Student: The target is the Ras-associating domain of human Rap guanine nucleotide exchange factor 2: PDQVLRVFKADQQSRYIMISKDTTAKEVVIQAIREFAVTATPDQYSLCEVSVTPEGVIKQRRLPDQLSKLADRIQLSGRYYLKNNME

The starting design is an antibody Fv: VH: EVQLVESGAEVKKPGSSVKVSCKASGYTFTSHNMHWVRQAPGQGLEWMGGIDPGSGKTYYAQKFQGRVTITADESTSTAYMELSSLRSEDTAVYYCARQDRITGDSFDVWGQGTTVTVSS VL: QSALTQPASVSGSLGQSVTISCTGTSSEVELFPLVSWYQQHPGKAPNLMIYENNRASGVSNRFSGSKSGNTASLTISGLQAEDEADYYCSSAITPLYFVFGGGTKLTVL

Computed backbone of the complex, before any changes:
Amino acid sequence: PDQVLRVFKADQQSRYIMISKDTTAKEVVIQAIREFAVTATPDQYSLCEVSVTPEGVIKQRRLPDQLSKLADRIQLSGRYYLKNNME
Amino acid sequence: EVQLVESGAEVKKPGSSVKVSCKASGYTFTSHNMHWVRQAPGQGLEWMGGIDPGSGKTYYAQKFQGRVTITADESTSTAYMELSSLRSEDTAVYYCARQDRITGDSFDVWGQGTTVTVSS
Amino acid sequence: QSALTQPASVSGSLGQSVTISCTGTSSEVELFPLVSWYQQHPGKAPNLMIYENNRASGVSNRFSGSKSGNTASLTISGLQAEDEADYYCSSAITPLYFVFGGGTKLTVL
């Protein structure tokens, strides 16, 4: 069953991207670049997760290219950003 | 019809604990996160914490860390919030609220509220 | 601590428009996405009115939401007596961590 992942840019615009258990972070980046009409190659961007610990501490991490282990819960784990690798 | 029905009003003494239940119906319980929001008399809404009922993962507002425990029982489609070491400042209406699954940033269904009064 | 600031009260005359603001700090712009708005009448649970500038099901088109920079606004046009209520903004820092504004009492004159 497909899920919807909401992906943000730094300016807080967002797009909804359909994912499944087999969808990779690289595939999400490719789709997000297309949806935002960014003139770039996928290698220039990563999917970044913003999350909060139980203690209220905000954490950020770049996701690995393979998302299959996390797909069922990725929308519920944090907020997801298309992030330029050079920034 | 999606509904959240909370347990009845409680009167508690300082130092004790309260556990409020929130029974969900009309949807798949594990498909939405559940949250607890309280409101002291004459005051605003205050988010306390939430739970992913499928995994059991919880998050708590820093103010309540250590005093609040949120749990969920999938077999009964019921979420619980337990607040310990009660003080008079904990007198409030306690709401459960279902998180909208699509956007993730709003509460689309609310319980009727449970009044908890802490007095000696 | 709330990162969303609302005026304590606003008022407007019947038939006119009123706007309620909800402001986050600029240091949290990256973490301050679209805002949701709730209406609460005395003795009742909050009711979702606006999520991200969209009206919740059954909400009159007199209610609209907008956002400019780090300020979200709820606009109520054609004010009616039943619009007199408390209004709260909220935002999800993550899908498991929320904040509410302090609330705004709307008085209809």

How does it sit on the target?

Tutor: It has no reliable placement. Structures and binding effects here are all computed predictions, with no experimental measurements behind them. Numbering is sequential along each chain. HC and LC mark the binder's heavy and light chains, and unprefixed residues belong to the target.

Student: The first trial is LC I93→D + LC Y97→V, both in CDR-L3, with no established contacts. How would its affinity compare with the start?

Tutor: It is probably lower, by the prediction. The variant has no dependable pose either, so contacts cannot explain it. The start remains the parent sequence, the best design so far.

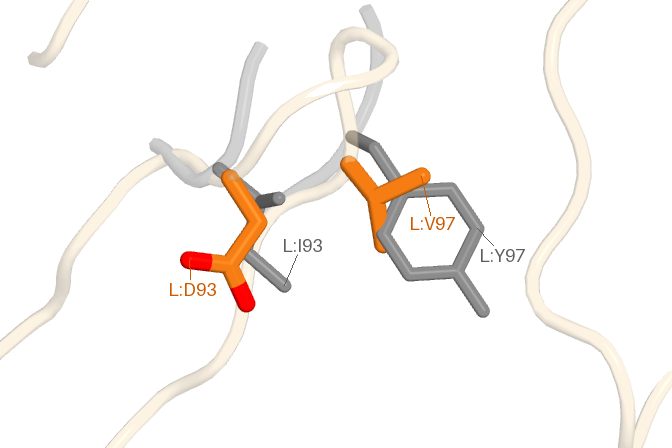
LC I93→D + LC Y97→V, with the old binder overlaid on the new pose, old side chains gray, new ones orange, and no target residue (otherwise blue) near enough to draw. Here and below, any dashes link polar atoms that lie close in one sampled model; the text follows the consensus of the predictions, so the two can differ.

Student: Should I expect HC T103→N + LC E52→Q, in the still unplaced CDR-H3 and CDR-L2, to boost binding?

Tutor: No, expect a decline. The pair removes a negative charge, but without a settled pose the cause stays open.

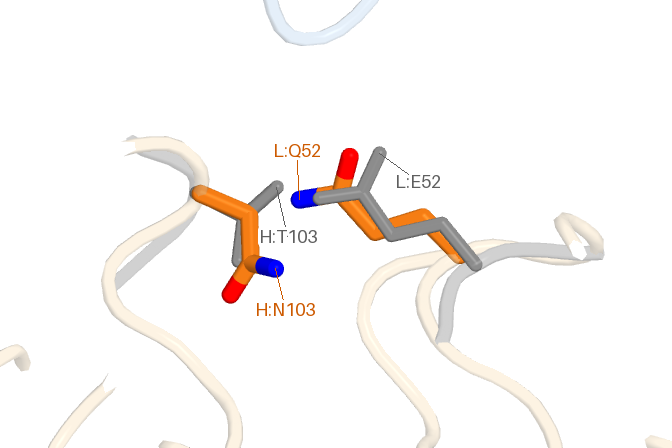
HC T103→N + LC E52→Q, overlaid on the new pose, with no target residue near enough to draw.

Student: Does LC A92→W + LC I93→D + LC T94→I, rewriting a CDR-L3 stretch with no known partners, make a better binder?

Tutor: No, it is predicted to be poorer. Adding bulk and a charge still yields no trustworthy interface to interpret.

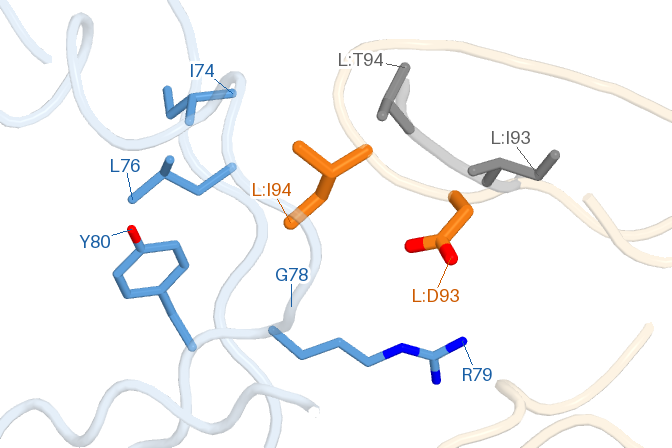
LC T94→I + LC I93→D, overlaid on the new pose, with target I74, L76, G78, R79 and Y80.

Student: What affinity change is expected for HC G54→Q + HC S55→W + LC Y97→I, at CDR-H2 and CDR-L3 positions without defined contacts?

Tutor: A decrease is expected. The placement remains uncertain and offers no structural explanation.

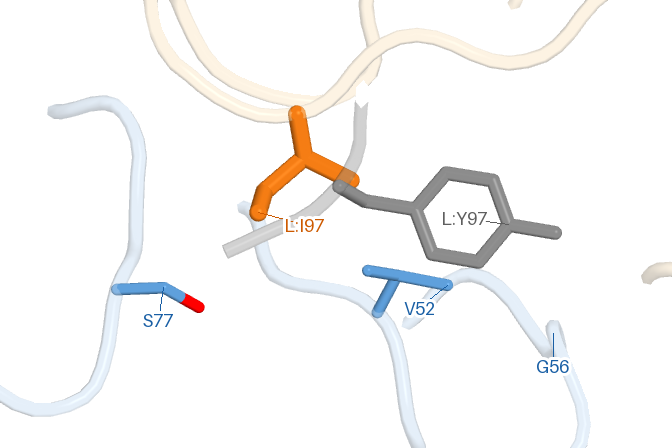
LC Y97→I with target V52, G56 and S77.

Student: Imagine HC N33→W + HC T58→P, in CDR-H1 and CDR-H2, again with no contacts to go on. How would affinity compare?

Tutor: Predicted affinity is far higher, and this becomes the parent sequence. The binder now settles into a pose, with HC W33 against target L76 and HC P58 grazing P54. The indole plausibly gives the leucine a broad hydrophobic partner, while proline may stiffen CDR-H2. They arrive together, so neither earns sole credit.

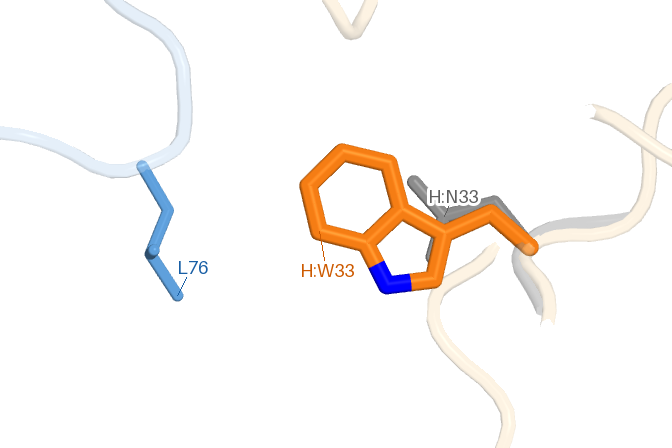
HC N33→W, overlaid on the new pose, with target L76.

Student: Next is HC I102→E + HC G104→D + LC P33→I + LC A92→S. The HC positions have no stable contacts, LC P33 rests on F8 and R79, and the LC A92 backbone hydrogen-bonds to R79. Should I expect a boost?

Tutor: No, expect a decline. HC D104 forms a salt bridge with R6, LC I33 meets F8, Q12 and Y81, and LC S92 adds a hydrogen bond to R79. However, HC Y59 leaves V52 and HC Y60 loses its backbone bond to G56. The local gains may cost fit elsewhere.

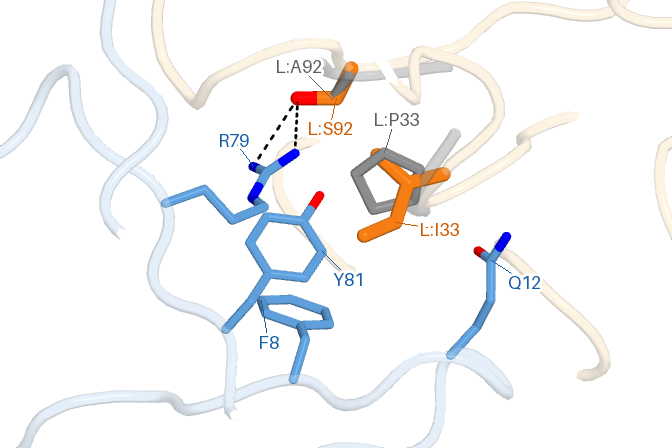
LC P33→I + LC A92→S with target F8, Q12, R79 and Y81.

Student: Take HC G104→E + LC E28→D + LC V29→I + LC L96→K. HC G104 has no steady partner, the LC E28 backbone bonds to Q60, LC V29 touches I58, and LC L96 touches S77. Is this a better binder?

Tutor: No, it is predicted to be far poorer, with no reliable pose. Putting charged lysine at a packing position could be costly, as could replacing a flexible glycine, but neither is tested alone.

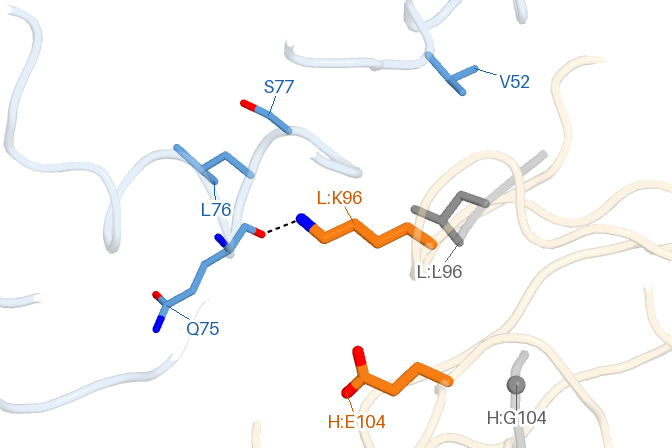
LC L96→K + HC G104→E with target V52, Q75, L76 and S77.

Student: In HC H32→Y + HC I102→E + LC L31→F + LC A92→S, the old HC residues lack lasting contacts. LC L31 lies against A10, Q12 and Y81, and LC A92 bonds to R79 through its backbone. What change is expected?

Tutor: An increase in predicted affinity, and all four substitutions carry forward. LC F31 contacts A10 and Y81, and the LC S92 side chain hydrogen-bonds to R79, while both HC residues stay out of steady contact. A ring beside tyrosine and a hydroxyl beside arginine are plausible gains. HC I102→E and LC A92→S also appear in the sixth trial, so that decline probably involves their companions there.

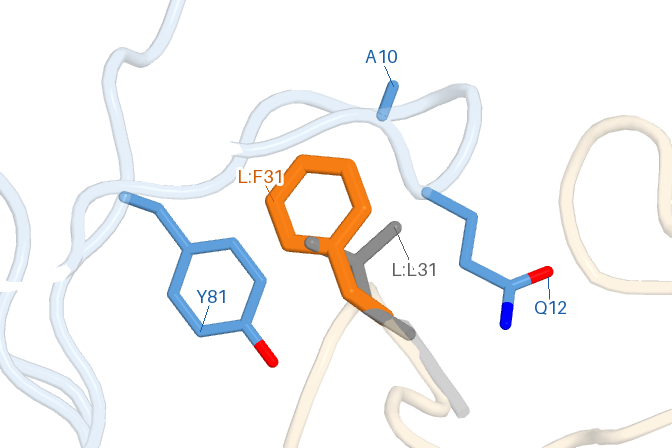
LC L31→F with target A10, Q12 and Y81.

Student: Imagine LC E30→W + LC E52→D + LC S92→Y. LC E30 forms a salt bridge with K83, though near the like-charged E87. LC E52 pairs with R6, and LC S92 bonds to R79. How would affinity compare?

Tutor: It is modelled as far lower, and the pose becomes uncertain. Tryptophan cannot form a salt bridge, aspartate may fall short of R6, and tyrosine may crowd R79. Any of these could contribute.

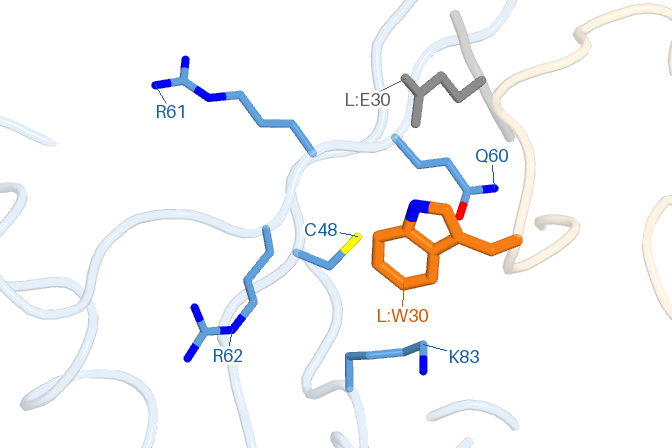
LC E30→W, overlaid on the new pose, with target C48, Q60, R61, R62 and K83.

Student: Consider HC S106→G + LC E28→D + LC P33→I. HC S106 has no stable contact, LC E28 brushes I58 and Q60, and LC P33 sits on F8 and R79. Should binding improve?

Tutor: No, expect a steep decline, with no dependable placement. LC E28→D has now appeared in two large losses, which makes it a suspect, though never an isolated one.

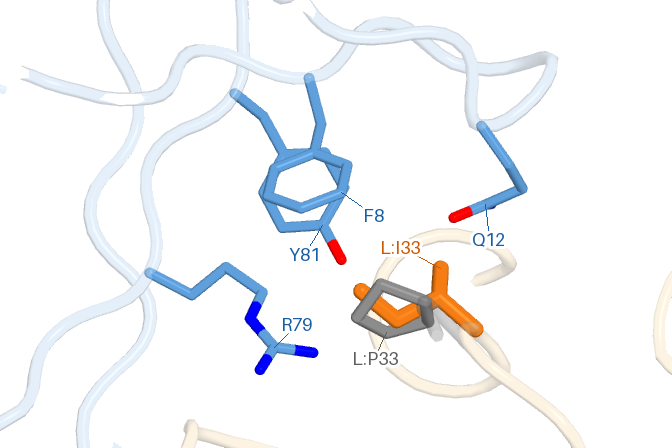
LC P33→I with target F8, Q12, R79 and Y81.

Student: What about LC V29→M + LC P33→I + LC L96→A? LC V29 touches I58, LC P33 touches F8 and R79, and LC L96 touches S77. Is it the better binder?

Tutor: Yes, it is predicted to be better and becomes the parent sequence. LC I33 keeps F8 and R79 and adds Q12, LC A96 still meets S77, and LC M29 has no steady contact. HC W33 now reaches S77, HC Y59 hydrogen-bonds to it, and LC F31 trades A10 for V50. The smaller alanine may let the heavy chain close around S77. LC P33→I occurs in both gains and losses, so its companions evidently matter.

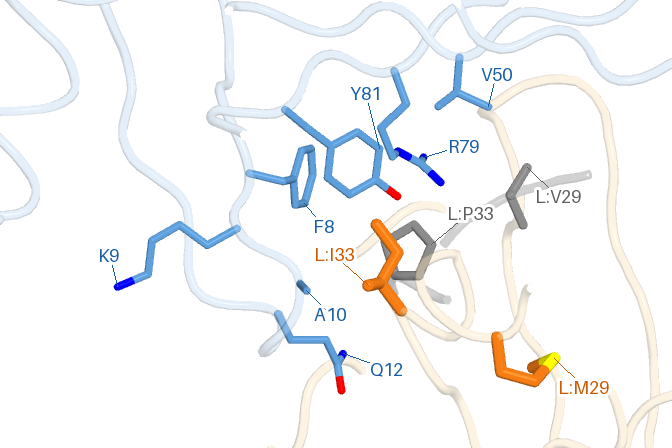
LC P33→I + LC V29→M with target F8, K9, A10, Q12, V50, R79 and Y81.

Student: Now HC S31→D + HC W33→Y + HC P58→T + LC T94→V. HC S31 has no steady partner, HC W33 covers L76 and S77, and HC P58 skims P54. LC T94 lies on V50 and S51 and hydrogen-bonds to the S77 backbone. What is the expected change?

Tutor: A large decrease in predicted affinity. None of the new HC residues holds a contact, and HC Y59 loses V52, T53 and P54. LC V94 keeps its packing and adds V52, but lacks the hydroxyl for the hydrogen bond. Both that loss and the loosened heavy chain probably matter.

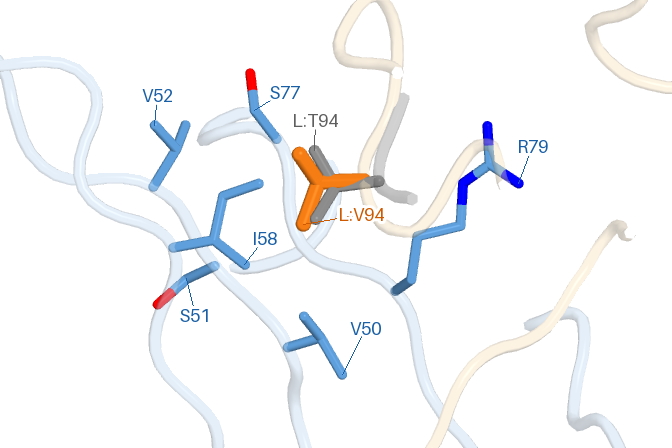
LC T94→V with target V50, S51, V52, I58, S77 and R79.

Student: Imagine only HC E102→L + LC A96→R. HC E102 makes no lasting contact, and LC A96 sits against S77. How would affinity compare?

Tutor: Computed affinity is far lower. LC R96 touches S77 and hydrogen-bonds to it, but HC W33 loses L76 and S77, and HC Y59 loses its own bond to S77. The long cation may displace the heavy chain, which would also fit the earlier loss involving lysine here.

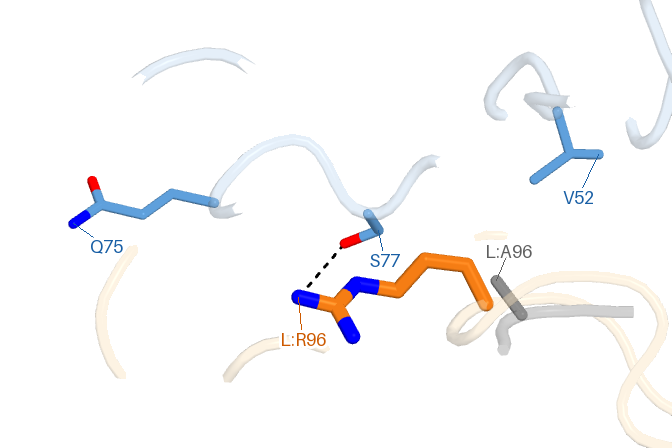
LC A96→R with target V52, Q75 and S77.

Student: Should I expect a boost from HC P58→L + LC E30→H + LC T94→Q + LC P95→N? HC P58 grazes P54, and LC E30 bonds to Q60 and K83. LC T94 engages V50, S51 and S77, and LC P95 lies along S77, G78 and R79.

Tutor: No, expect a sharp decline and no settled pose. Likely causes include losing the charge that pairs with K83 and reshaping a closely fitted CDR-L3.

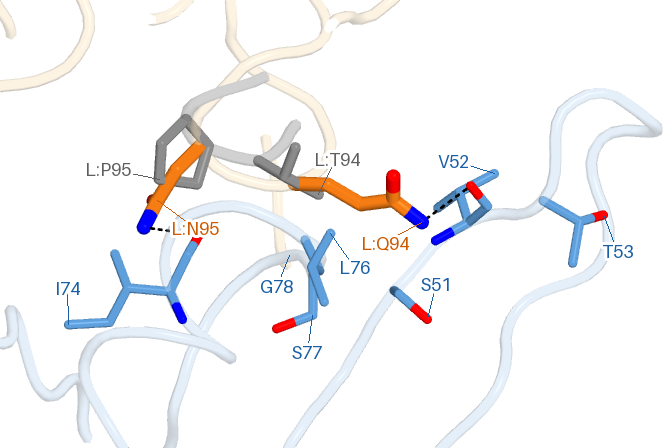
LC T94→Q + LC P95→N, overlaid on the new pose, with target S51, V52, T53, I74, L76, S77 and G78.

Student: Take HC W33→N + HC P53→L + HC R101→K + LC F31→L. HC W33 covers L76 and S77, HC P53 has no stable contact, HC R101 just reaches L76, and LC F31 meets V50, Q60 and Y81. Is this better than the parent sequence?

Tutor: No, it is predicted to bind more poorly. HC N33 loses the tryptophan's contacts, whereas HC K101 and LC L31 keep their predecessors' partners and HC L53 gains none. The salt bridge from LC E52 to R6 also goes. Removing the indole is a likely cause, though it is not isolated.

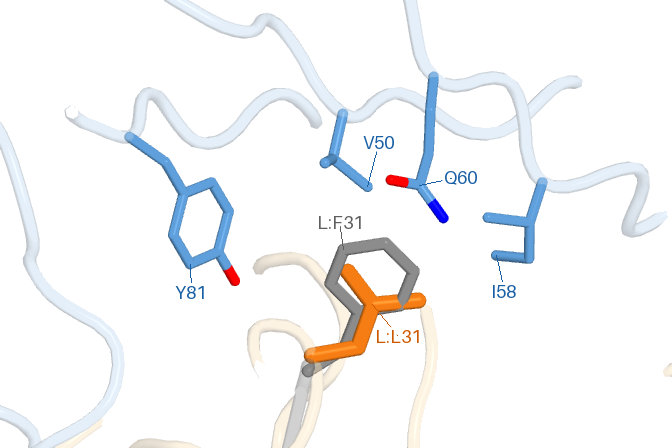
LC F31→L with target V50, I58, Q60 and Y81.

Student: What change is expected for just HC R101→I + LC F31→L, starting from that same light touch on L76 and packing against V50, Q60 and Y81?

Tutor: None to speak of in predicted affinity, so the parent sequence stays. HC I101 has no steady contact, and LC L31 keeps only V50. Unless their effects cancel, both positions seem tolerant, which points toward HC W33→N or HC P53→L in the previous trial.

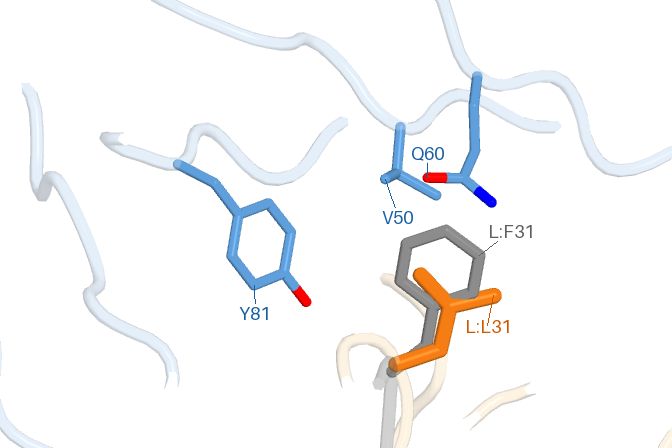
LC F31→L with target V50, Q60 and Y81.

Student: Imagine LC S92→L + LC T94→Y + LC P95→Y. LC S92 bonds to R79, LC T94 engages V50, S51 and S77, and LC P95 lies along S77 to R79. How would affinity compare?

Tutor: The prediction is far lower, without a reliable pose. These larger side chains probably cannot fit so near the target backbone or preserve the hydrogen bonds of serine and threonine.

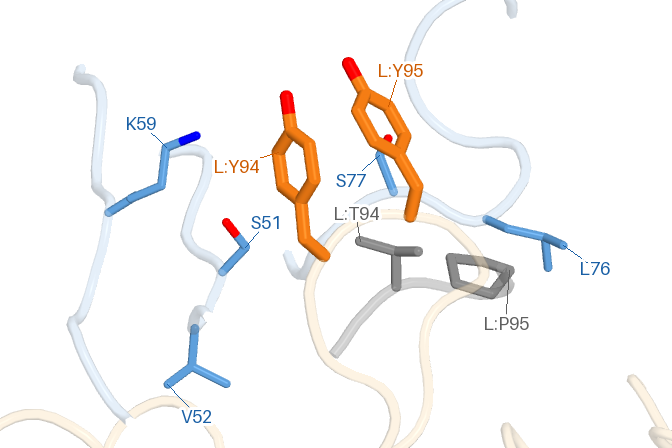
LC T94→Y + LC P95→Y, overlaid on the new pose, with target S51, V52, K59, L76 and S77.

Student: Should LC S92→D + LC P95→W boost binding? It replaces the serine bonded to R79 and the proline against S77, G78 and R79.

Tutor: No, expect a large decline, with the placement uncertain. Aspartate could in principle pair with arginine, but tryptophan may be too bulky here, and the loop loses proline's constraint. Their effects cannot be separated.

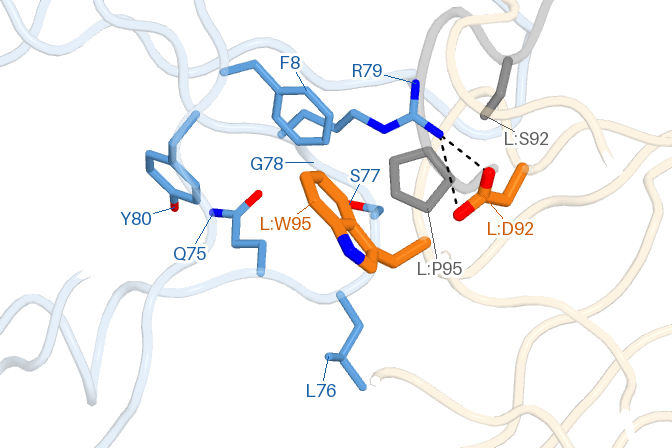
LC P95→W + LC S92→D with target F8, Q75, L76, S77, G78, R79 and Y80.

Student: Which design is best overall?

Tutor: The parent sequence from the eleventh trial: VH: EVQLVESGAEVKKPGSSVKVSCKASGYTFTSYWMHWVRQAPGQGLEWMGGIDPGSGKPYYAQKFQGRVTITADESTSTAYMELSSLRSEDTAVYYCARQDRETGDSFDVWGQGTTVTVSS VL: QSALTQPASVSGSLGQSVTISCTGTSSEMEFFILVSWYQQHPGKAPNLMIYENNRASGVSNRFSGSKSGNTASLTISGLQAEDEADYYCSSSITPAYFVFGGGTKLTVL

It carries HC H32→Y + HC N33→W + HC T58→P + HC I102→E + LC V29→M + LC L31→F + LC P33→I + LC A92→S + LC L96→A. It is predicted to bind far better than the start, with moderate confidence in the interface.

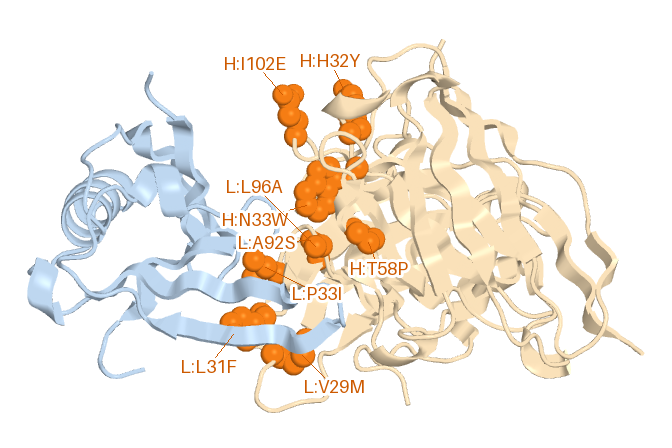
The whole final complex, with the target pale blue, the binder pale orange and side chains differing from the start as orange spheres.

Student: What does this target want from a binder?

Tutor: The predictions favor a close fit around target L76 to R79, supplied by both chains. HC W33 provides a large aromatic face for L76 and S77, and arrives together with HC P58. HC Y59 lays its ring along V52 to P54 and hydrogen-bonds to S77, while HC Y60 makes backbone bonds to P54 and G56. CDR-L3 does best with compact residues: hydroxyls at LC S92 and LC T94, proline at LC P95, and a small side chain at LC A96.

Around that core, they favor hydrophobic packing from LC F31 on V50 and Y81, where leucine also seems tolerated, from LC I33 and LC L34 on F8, and from LC Y97 on V52 and I58. Acidic side chains meet the target's basic ones: LC E30 with K83, LC E52 with R6, and HC D105 with R79.

They disfavor combinations that shrink HC W33, put bulk at LC positions 92, 94 or 95, place a long cation at LC position 96, or disturb the light-chain salt bridges. Every trial changes several residues, so these preferences remain inferences.